Student: The target is endoribonuclease RegB from phage T4: MTINTEVFIRRNKLRRHFESEFRQINNEIREASKAAGVSSFHLKYSQHLLDRAIQREIDETYVFELFHKIKDHVLEVNEFLSMPPRPDIDEDFIDGVEYRPGRLEITDGNLWLGFTVCKPNEKFKDPSLQCRMAIINSRRLPGKASKAVIKTQ

The starting nanobody, numbered sequentially like the target, is: EVQLVESGGGLVQPGGSLRLSCAASGFTYGLYQDSWVRQAPGKGLEWIGRIRLLGNTRYNPSLKSLVTISRDNSKNTLYLQMNSLRAEDTATYYCAREVYSYDSNGEIQPLGLYWGQGTTVTVSS

Modelled complex:
């Protein structure tokens, strides 16, 4: 099996860049949440997102630019996270309750980032959102029942 | 200094439509939800509906078919669209913002309730 040296070097460089950028993004979110008087949250990237950047399938610079705008929307994200989770069975649904959609999308109208909620545990009390999707689609329409959408502009 | 400023009121014929606006400024702290409330001459306050940060709305059931609430977060502006207006819709229309947080038990802690000055809608032929 042959290892492509350029891909190996690129993988290590991009992993370090993702780690550094997400530290900065999460610091910004923590500061904005404190200033706004709301609980903080933590953003994570997926290995799939990193792999797509390694393979030049996404523009990671543009992706990071959108991530850095999330600090301006901490109130919307906080409301999403405070919504009651959807019950597993129909009998547990309570009429009149607005349940949290399974997904959150954040977009500038062209780039769309898709997130799912990671469940907290007793050791890690701040909620986390993991980015599982990054797509370019200027014609994408907001869904209604399956996701919440935050527009950055 | 926090401020809510309504606009768009005026004289409209029965059956007409009108869109009211509410510009919010100076709000920098806490979660919030926005409401429209109206008061007909000589009567009490009547709740029209509210909108939350993610755009979820609820309406007074008696008004639901006649009104639509929306918000443009980029302009920090709340809207009330009213259709098929009748003489009984003559009122002063207020926007209100309830600012709140969640405590450690997950319960709502109110931080403030703010009102605009109102805008007057007159429905008359």
């Amino acid at each position: 099996m042959t290892i492509n040296t350029e891909v190996f070097i690129r993988r290590n460089k991009l992993r370090r860049h993702f780690e550094s950028e997400f530290r900065q993004i999460n610091n910004e979110i923590r500061e904005a949440s404190k200033a706004a008087g709301v609980s903080s949250f933590h953003l994570k990237y997926s290995q799939h997102l990193l792999d797509r950047a390694i393979q030049r399938e996404i523009d990671e610079t543009y992706v990071f630019e959108l991530f850095h705008k999330i600090k301006d929307h901490v109130l919307e994200v906080n409301e999403f996270l405070s919504m009651p989770p959807r019950p597993d069975i129909d009998e547990d649904f309570i009429d009149g309750v607005e349940y949290r959609p399974g997904r959150l999308e954040i977009t500038d109208g062209n780039l769309w980032l898709g997130f799912t909620v990671c469940k907290p545990n007793e050791k890690f009390k701040d909620p986390s959102l993991q980015c599982r999707m990054a797509i370019i689609n200027s014609r994408r329409l907001p869904g209604k029942a399956s996701k919440a959408v935050i527009k950055t502009q | 200094e926090v401020q809510l400023v309504e606009s768009g009121g005026g004289l409209v014929q029965p059956g007409g439509s009108l869109r009211l606006s509410c510009a919010a400024s100076g709000f920098t702290y806490g979660l919030y939800q926005d409401s429209w409330v109206r008061q007909a001459p000589g009567k009490g306050l009547e709740w029209i509906g509210r909108i939350r940060l993610l755009g979820n709305t609820r309406y007074n059931p008696s008004l639901k078919s006649l009104v639509t609430i929306s918000r443009d977060n980029s302009k920090n502006t709340l809207y009330l669209q009213m259709n098929s207006l009748r003489a009984e819709d003559t009122a002063t229309y207020y926007c209100a913002r309830e600012v709140y947080s969640y405590d450690s038990n997950g319960e709502i802690q109110p931080l403030g309730l703010y009102w605009g000055q109102g805008t007057t809608v007159t429905v008359s032929s």

Tutor: Every structure and binding effect we discuss is computed, not measured.

Student: Binder G30 in CDR1 forms a backbone hydrogen bond with target A36. In CDR2, L53 contacts target L75, E76 and E79, while N56 grazes M83 and E98. True or false: G30F/L53K/N56R would favor binding relative to this parent sequence.

Tutor: False; it is predicted to disfavor binding strongly. No reliable binding pose emerges, and the three substitutions' effects cannot be separated.

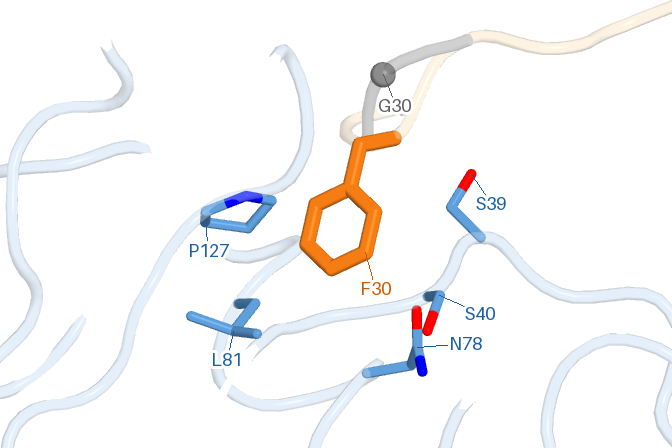
G30F with target S39, S40, N78, L81 and P127, showing the old residue in gray, the new in orange and the target in blue. Throughout, dashed lines are the polar contacts of just the one model drawn; the discussion ignores those that don't recur across predictions.

Student: Binder R52 in CDR2 rests against target E79 and forms a salt bridge with E98. True or false: the R52T variant would outperform the parent sequence.

Tutor: False, it is predicted to underperform badly, with no clear placement. Threonine is short and neutral, so losing the salt bridge probably matters.

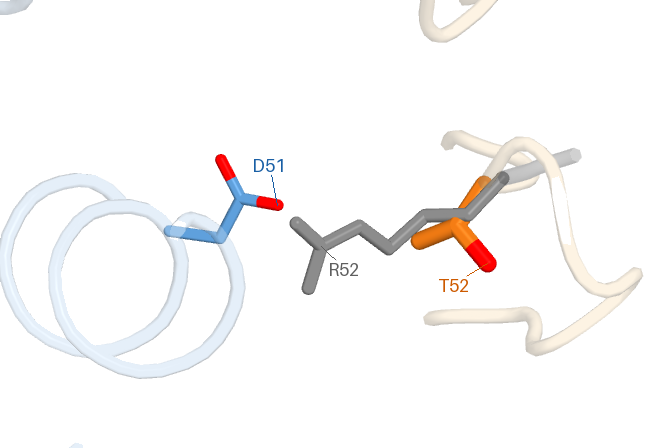
R52T, shown with target D51.

Student: Binder L54 in CDR2 nestles against target E76, E79, F80 and I150. What happens to binding with L54V?

Tutor: Predicted binding decreases sharply, and the pose becomes uncertain. Valine is still hydrophobic, but its shorter, beta-branched shape may fit this patch poorly.

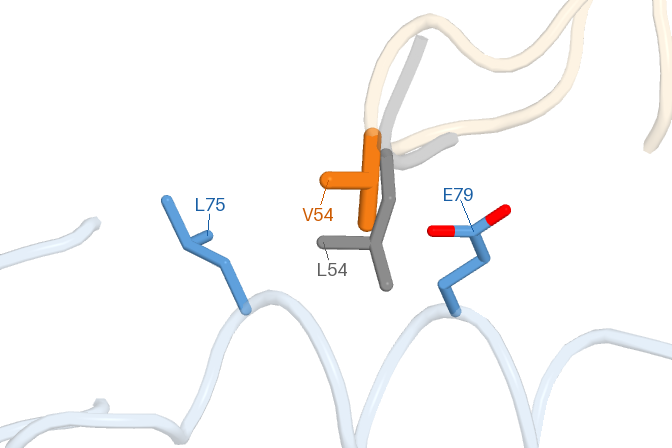
L54V, shown with target L75 and E79.

Student: Binder G30 bonds to target A36, Y32 in CDR1 touches target L75, and N56 sits at the interface's edge. Should I expect G30V/Y32H/N56S to leave binding intact, or change it?

Tutor: Expect a large change for the worse. Without a dependable pose, contacts cannot tell us which substitution is responsible.

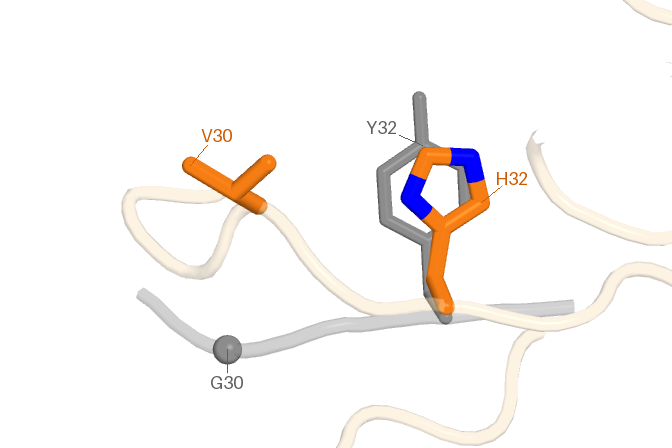
The binder substitutions G30V and Y32H.

Student: Binder R58 in CDR2 hydrogen-bonds to the backbone of target G96. True or false: R58N would favor binding.

Tutor: False; modelled binding is far weaker, with no settled pose. Asparagine may lack the reach or charge this position needs.

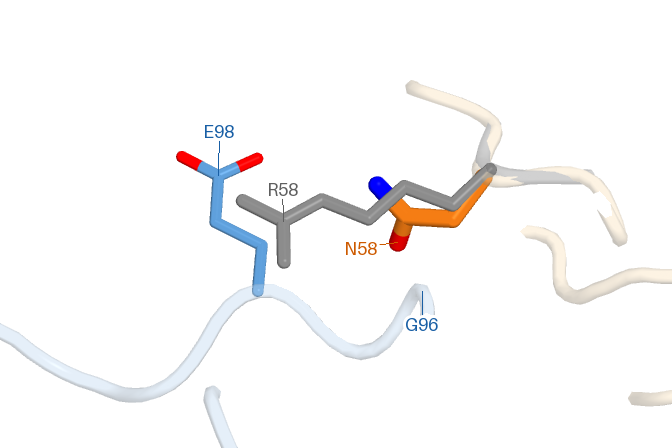
R58N, shown with target G96 and E98.

Student: Binder E107 in CDR3 has no lasting target contact. True or false: the E107R variant would outperform the parent sequence.

Tutor: True, by a wide predicted margin, and it becomes the parent sequence. R107 has no lasting contact either, though binder Y102 gains a hydrogen bond to target E79 and binder L31 leaves target L75. Reversing the charge may suit this acidic site, but no direct contact explains the gain.

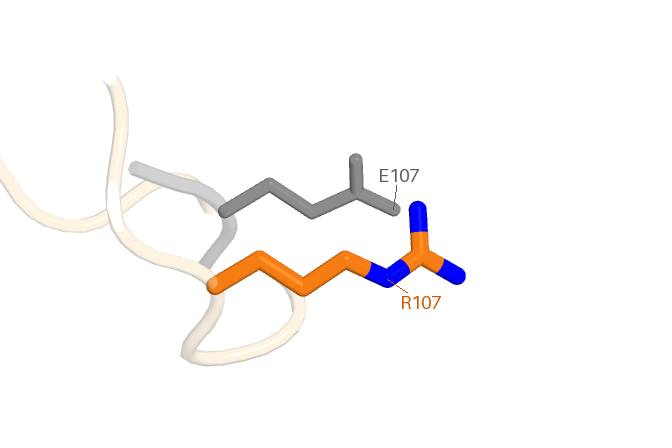
The binder substitution E107R.

Student: Binder R52 pairs with target E98, and L53 touches target L75 and E79. Y102 in CDR3 bonds to target E79 and lies against S82, M83 and P84. Suppose I introduce R52N/L53F/Y102Q: what happens?

Tutor: Computed binding decreases steeply, leaving no credible pose. Disturbing a salt bridge and two packing residues together is probably too much.

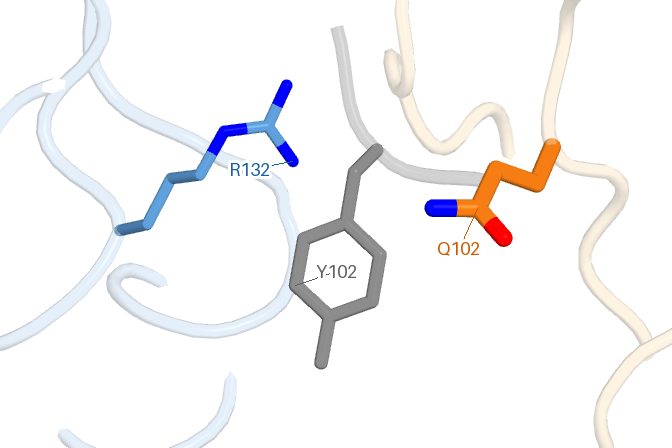
Y102Q, shown with target R132.

Student: Binder R58 now only brushes target G96 and E98. Would R58H leave binding intact, or change it?

Tutor: The prediction is a change for the worse. H58 holds no contact, and binder R50 in CDR2 loses its salt bridge to target E98. That loss may outweigh binder R107's new contacts with target D95 and V97.

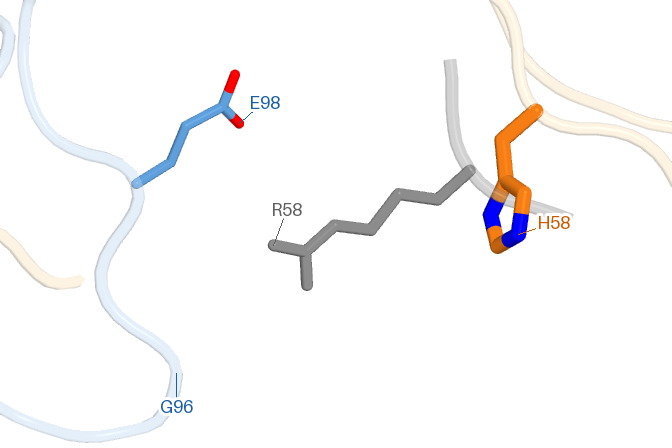
R58H, shown with target G96 and E98.

Student: Binder G30 now skims target A36, G37, V38 and L75. True or false: G30V alone would favor binding.

Tutor: False; it is predicted to disfavor binding. Valine finds no steady partner, and although some contacts form elsewhere, binder N73 and Y100 lose their hydrogen bonds to target E76 and E79, respectively. The added bulk may shift how the nanobody sits.

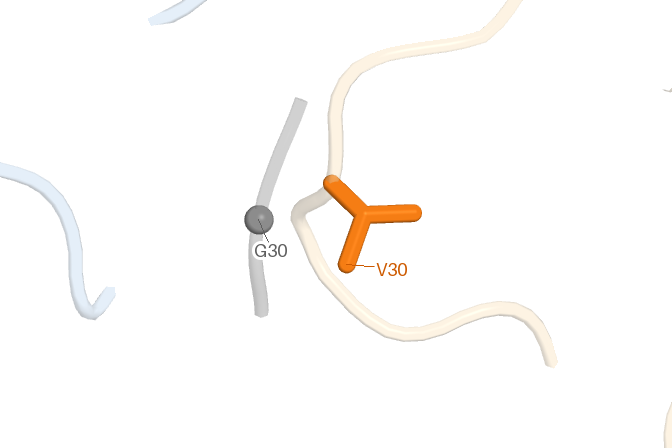
The binder substitution G30V.

Student: Binder L53 leans on target L75 and E79. True or false: the L53N variant would outperform the parent sequence.

Tutor: False, it falls far behind in predicted binding and has no reliable pose. Asparagine is similar in size but polar, probably a poor partner for target L75.

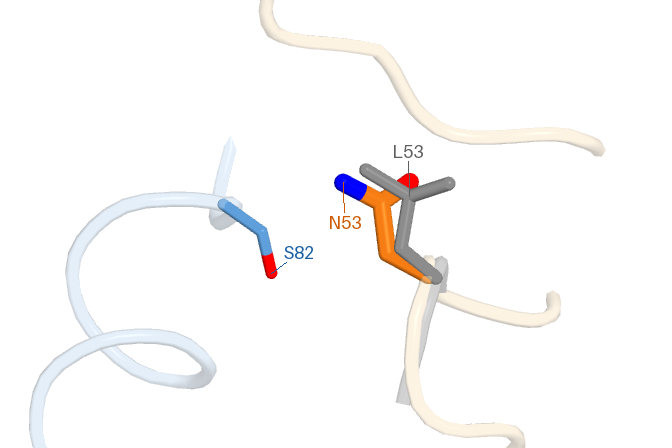
L53N, shown with target S82.

Student: Binder L54 covers the patch around target F80, A148 and I150, N56 now hydrogen-bonds to target E98, and G106 in CDR3 grazes target P84. What happens with L54K/N56H/G106I?

Tutor: Modelled binding decreases greatly, and placement is uncertain. Putting lysine's charge on a hydrophobic patch could be costly, but this variant doesn't isolate that effect.

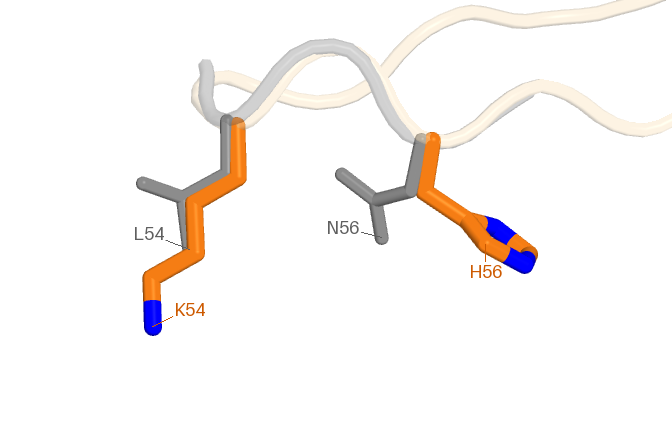
The binder substitutions L54K and N56H.

Student: Binder V99 in CDR3 makes no consistent target contact. Should I expect V99E to leave binding intact, or change it?

Tutor: Expect a change for the worse. E99 also stays out of contact, while binder N56 loses its bond to target E98 and binder R58 gains a salt bridge there. Extra negative charge may be unwelcome near an acidic surface.

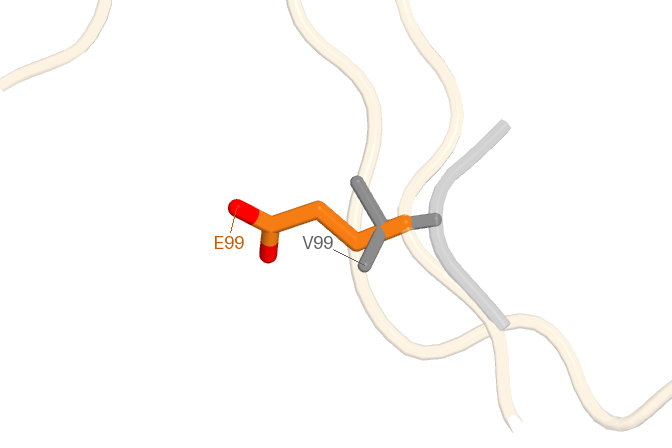
The binder substitution V99E.

Student: Binder S101, N105 and I108 in CDR3 also lack steady contacts. True or false: S101E/N105S/I108R would favor binding.

Tutor: True, though the predicted gain is slight. This becomes the parent sequence. None of the new residues steadily engages the target, so contacts don't explain the result.

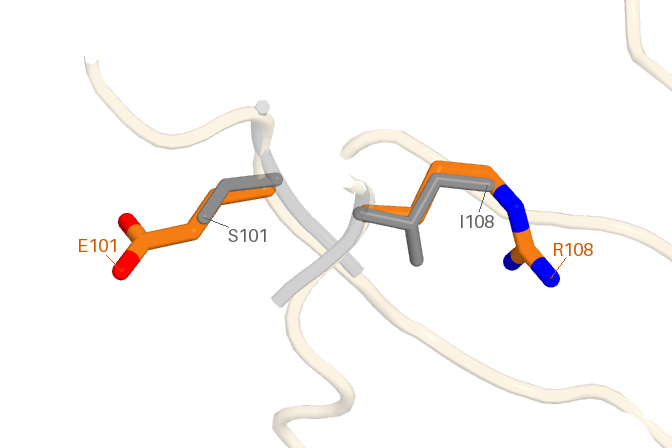
The binder substitutions I108R and S101E.

Student: Binder L54 still touches target E76, E79, F80, A148 and I150. True or false: the L54I variant would outperform the parent sequence.

Tutor: False, it is predicted to underperform severely, with no trustworthy pose. Isoleucine matches leucine's size but, like valine, branches next to the backbone. Shape seems to matter here beyond hydrophobicity.

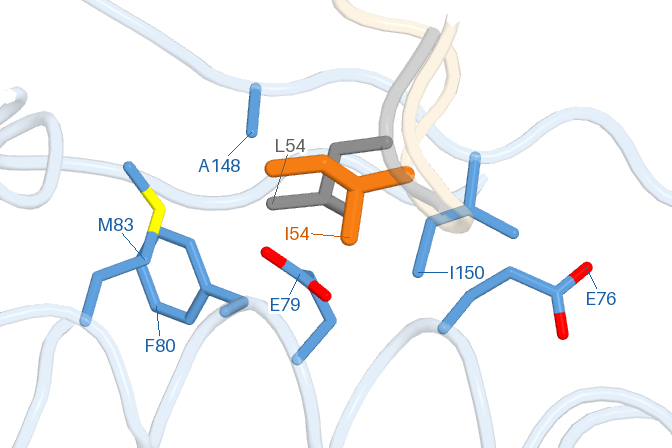
L54I, shown with target E76, E79, F80, M83, A148 and I150.

Student: Binder R50 and R52 both form salt bridges with target E98, and binder Y102 contacts target E79, S82 and M83. What happens if I introduce R50Y/R52Q/Y102K?

Tutor: Predicted binding decreases drastically, and no convincing complex forms. Neutral replacements cannot keep the salt bridges, and lysine lacks tyrosine's ring; any of these losses could contribute.

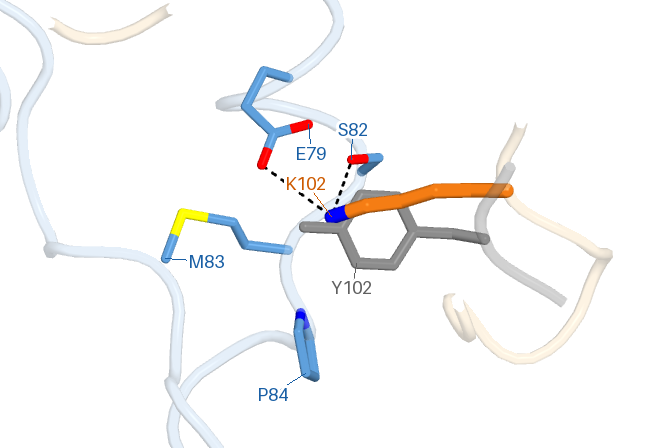
Y102K, shown with target E79, S82, M83 and P84.

Student: Binder L31 in CDR1 sits against target N78 and E79. Would L31N leave binding intact, or change it?

Tutor: It changes computed binding for the worse. Binder N31 hydrogen-bonds to target E79 and R108 pairs with target E98, but binder L54 loses target A148 and N56 its bond to target E98. The new polar contacts apparently don't repay the losses.

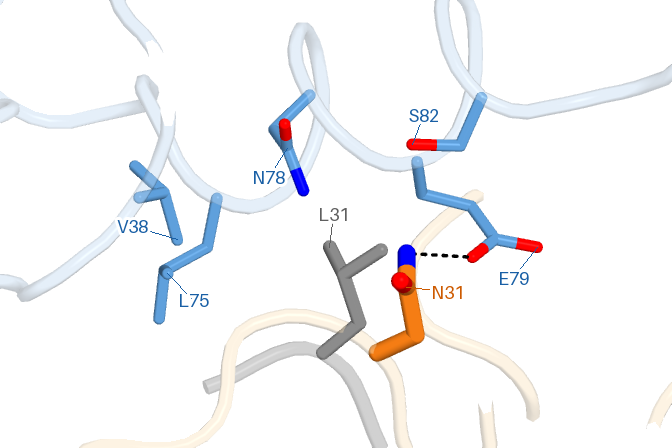
L31N, shown with target V38, L75, N78, E79 and S82.

Student: Binder Y29 in CDR1 only brushes target A36 and G37. True or false: Y29L would favor binding.

Tutor: True, predicted binding improves, and Y29L joins the parent sequence. Leucine settles against target A36, and binder L31 gains contact with target V38. The smaller side chain may let CDR1 fit more snugly.

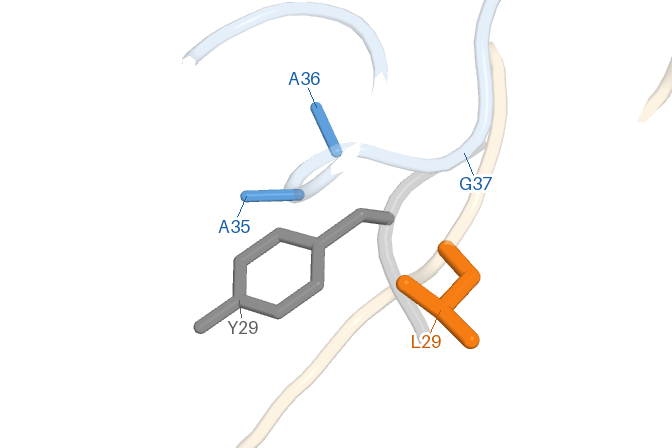
Y29L, shown with target A35, A36 and G37.

Student: Binder L29 now rests on target A36. True or false: the L29M variant would outperform the parent sequence.

Tutor: False, the two roughly tie in predicted binding, so leucine stays. Methionine touches target A36 and G37, and binder F27, R58 and R107 add contacts without a net benefit. Either nonaromatic hydrophobic side chain seems acceptable.

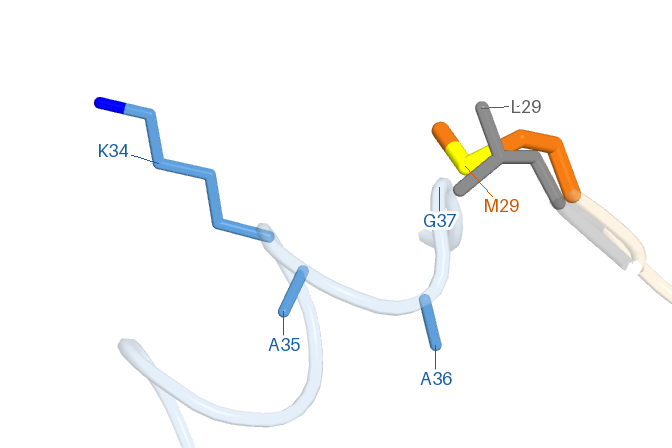
L29M, shown with target K34, A35, A36 and G37.

Student: Binder R52 still pairs with target E98. What happens to binding with R52K?

Tutor: Predicted binding decreases sharply. Lysine keeps the salt bridge, yet binder L29 loses target A36, and binder L31 loses target V38 and N78. Charge alone seems insufficient; arginine's longer reach and flat guanidinium group may hold the nanobody in position.

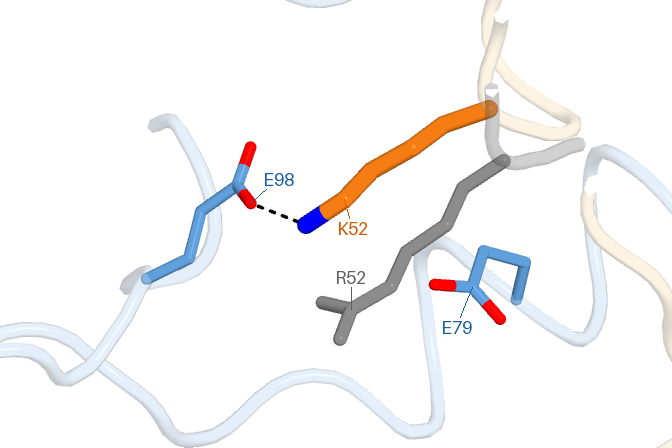
R52K, shown with target E79 and E98.

Student: Which design comes out best overall?

Tutor: The one carrying Y29L/S101E/N105S/E107R/I108R. It is predicted to bind far better than the start, with moderate confidence in its modelled interface. Its sequence is: EVQLVESGGGLVQPGGSLRLSCAASGFTLGLYQDSWVRQAPGKGLEWIGRIRLLGNTRYNPSLKSLVTISRDNSKNTLYLQMNSLRAEDTATYYCAREVYEYDSSGRRQPLGLYWGQGTTVTVSS

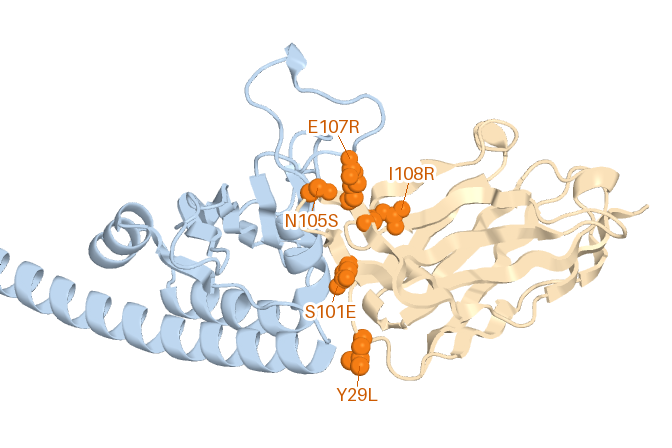
The whole final complex, with the target pale blue, the binder pale orange and side chains that differ from the start as orange spheres.

Student: What does this target want from a binder?

Tutor: The predictions favor hydrophobic packing surrounded by partners for the target's glutamates. In CDR2, that means leucine at 53 against target L75, leucine at 54 against target F80, A148 and I150, and arginines at 50 and 52 for target E98, supported by binder N56 and R58. Binder Y100 and Y102 supply hydrogen bonds to target E79, and framework N73 to target E76, though no variant tests these alone.

In CDR1, they favor leucine or methionine at 29, glycine at 30 and leucine at 31. In CDR3, they favor arginine over glutamate at 107, even without direct contact. They disfavor beta-branching at binder positions 30 and 54, asparagine in place of L31 or L53, glutamate at 99, shorter side chains at 58, and replacing R52, even with lysine.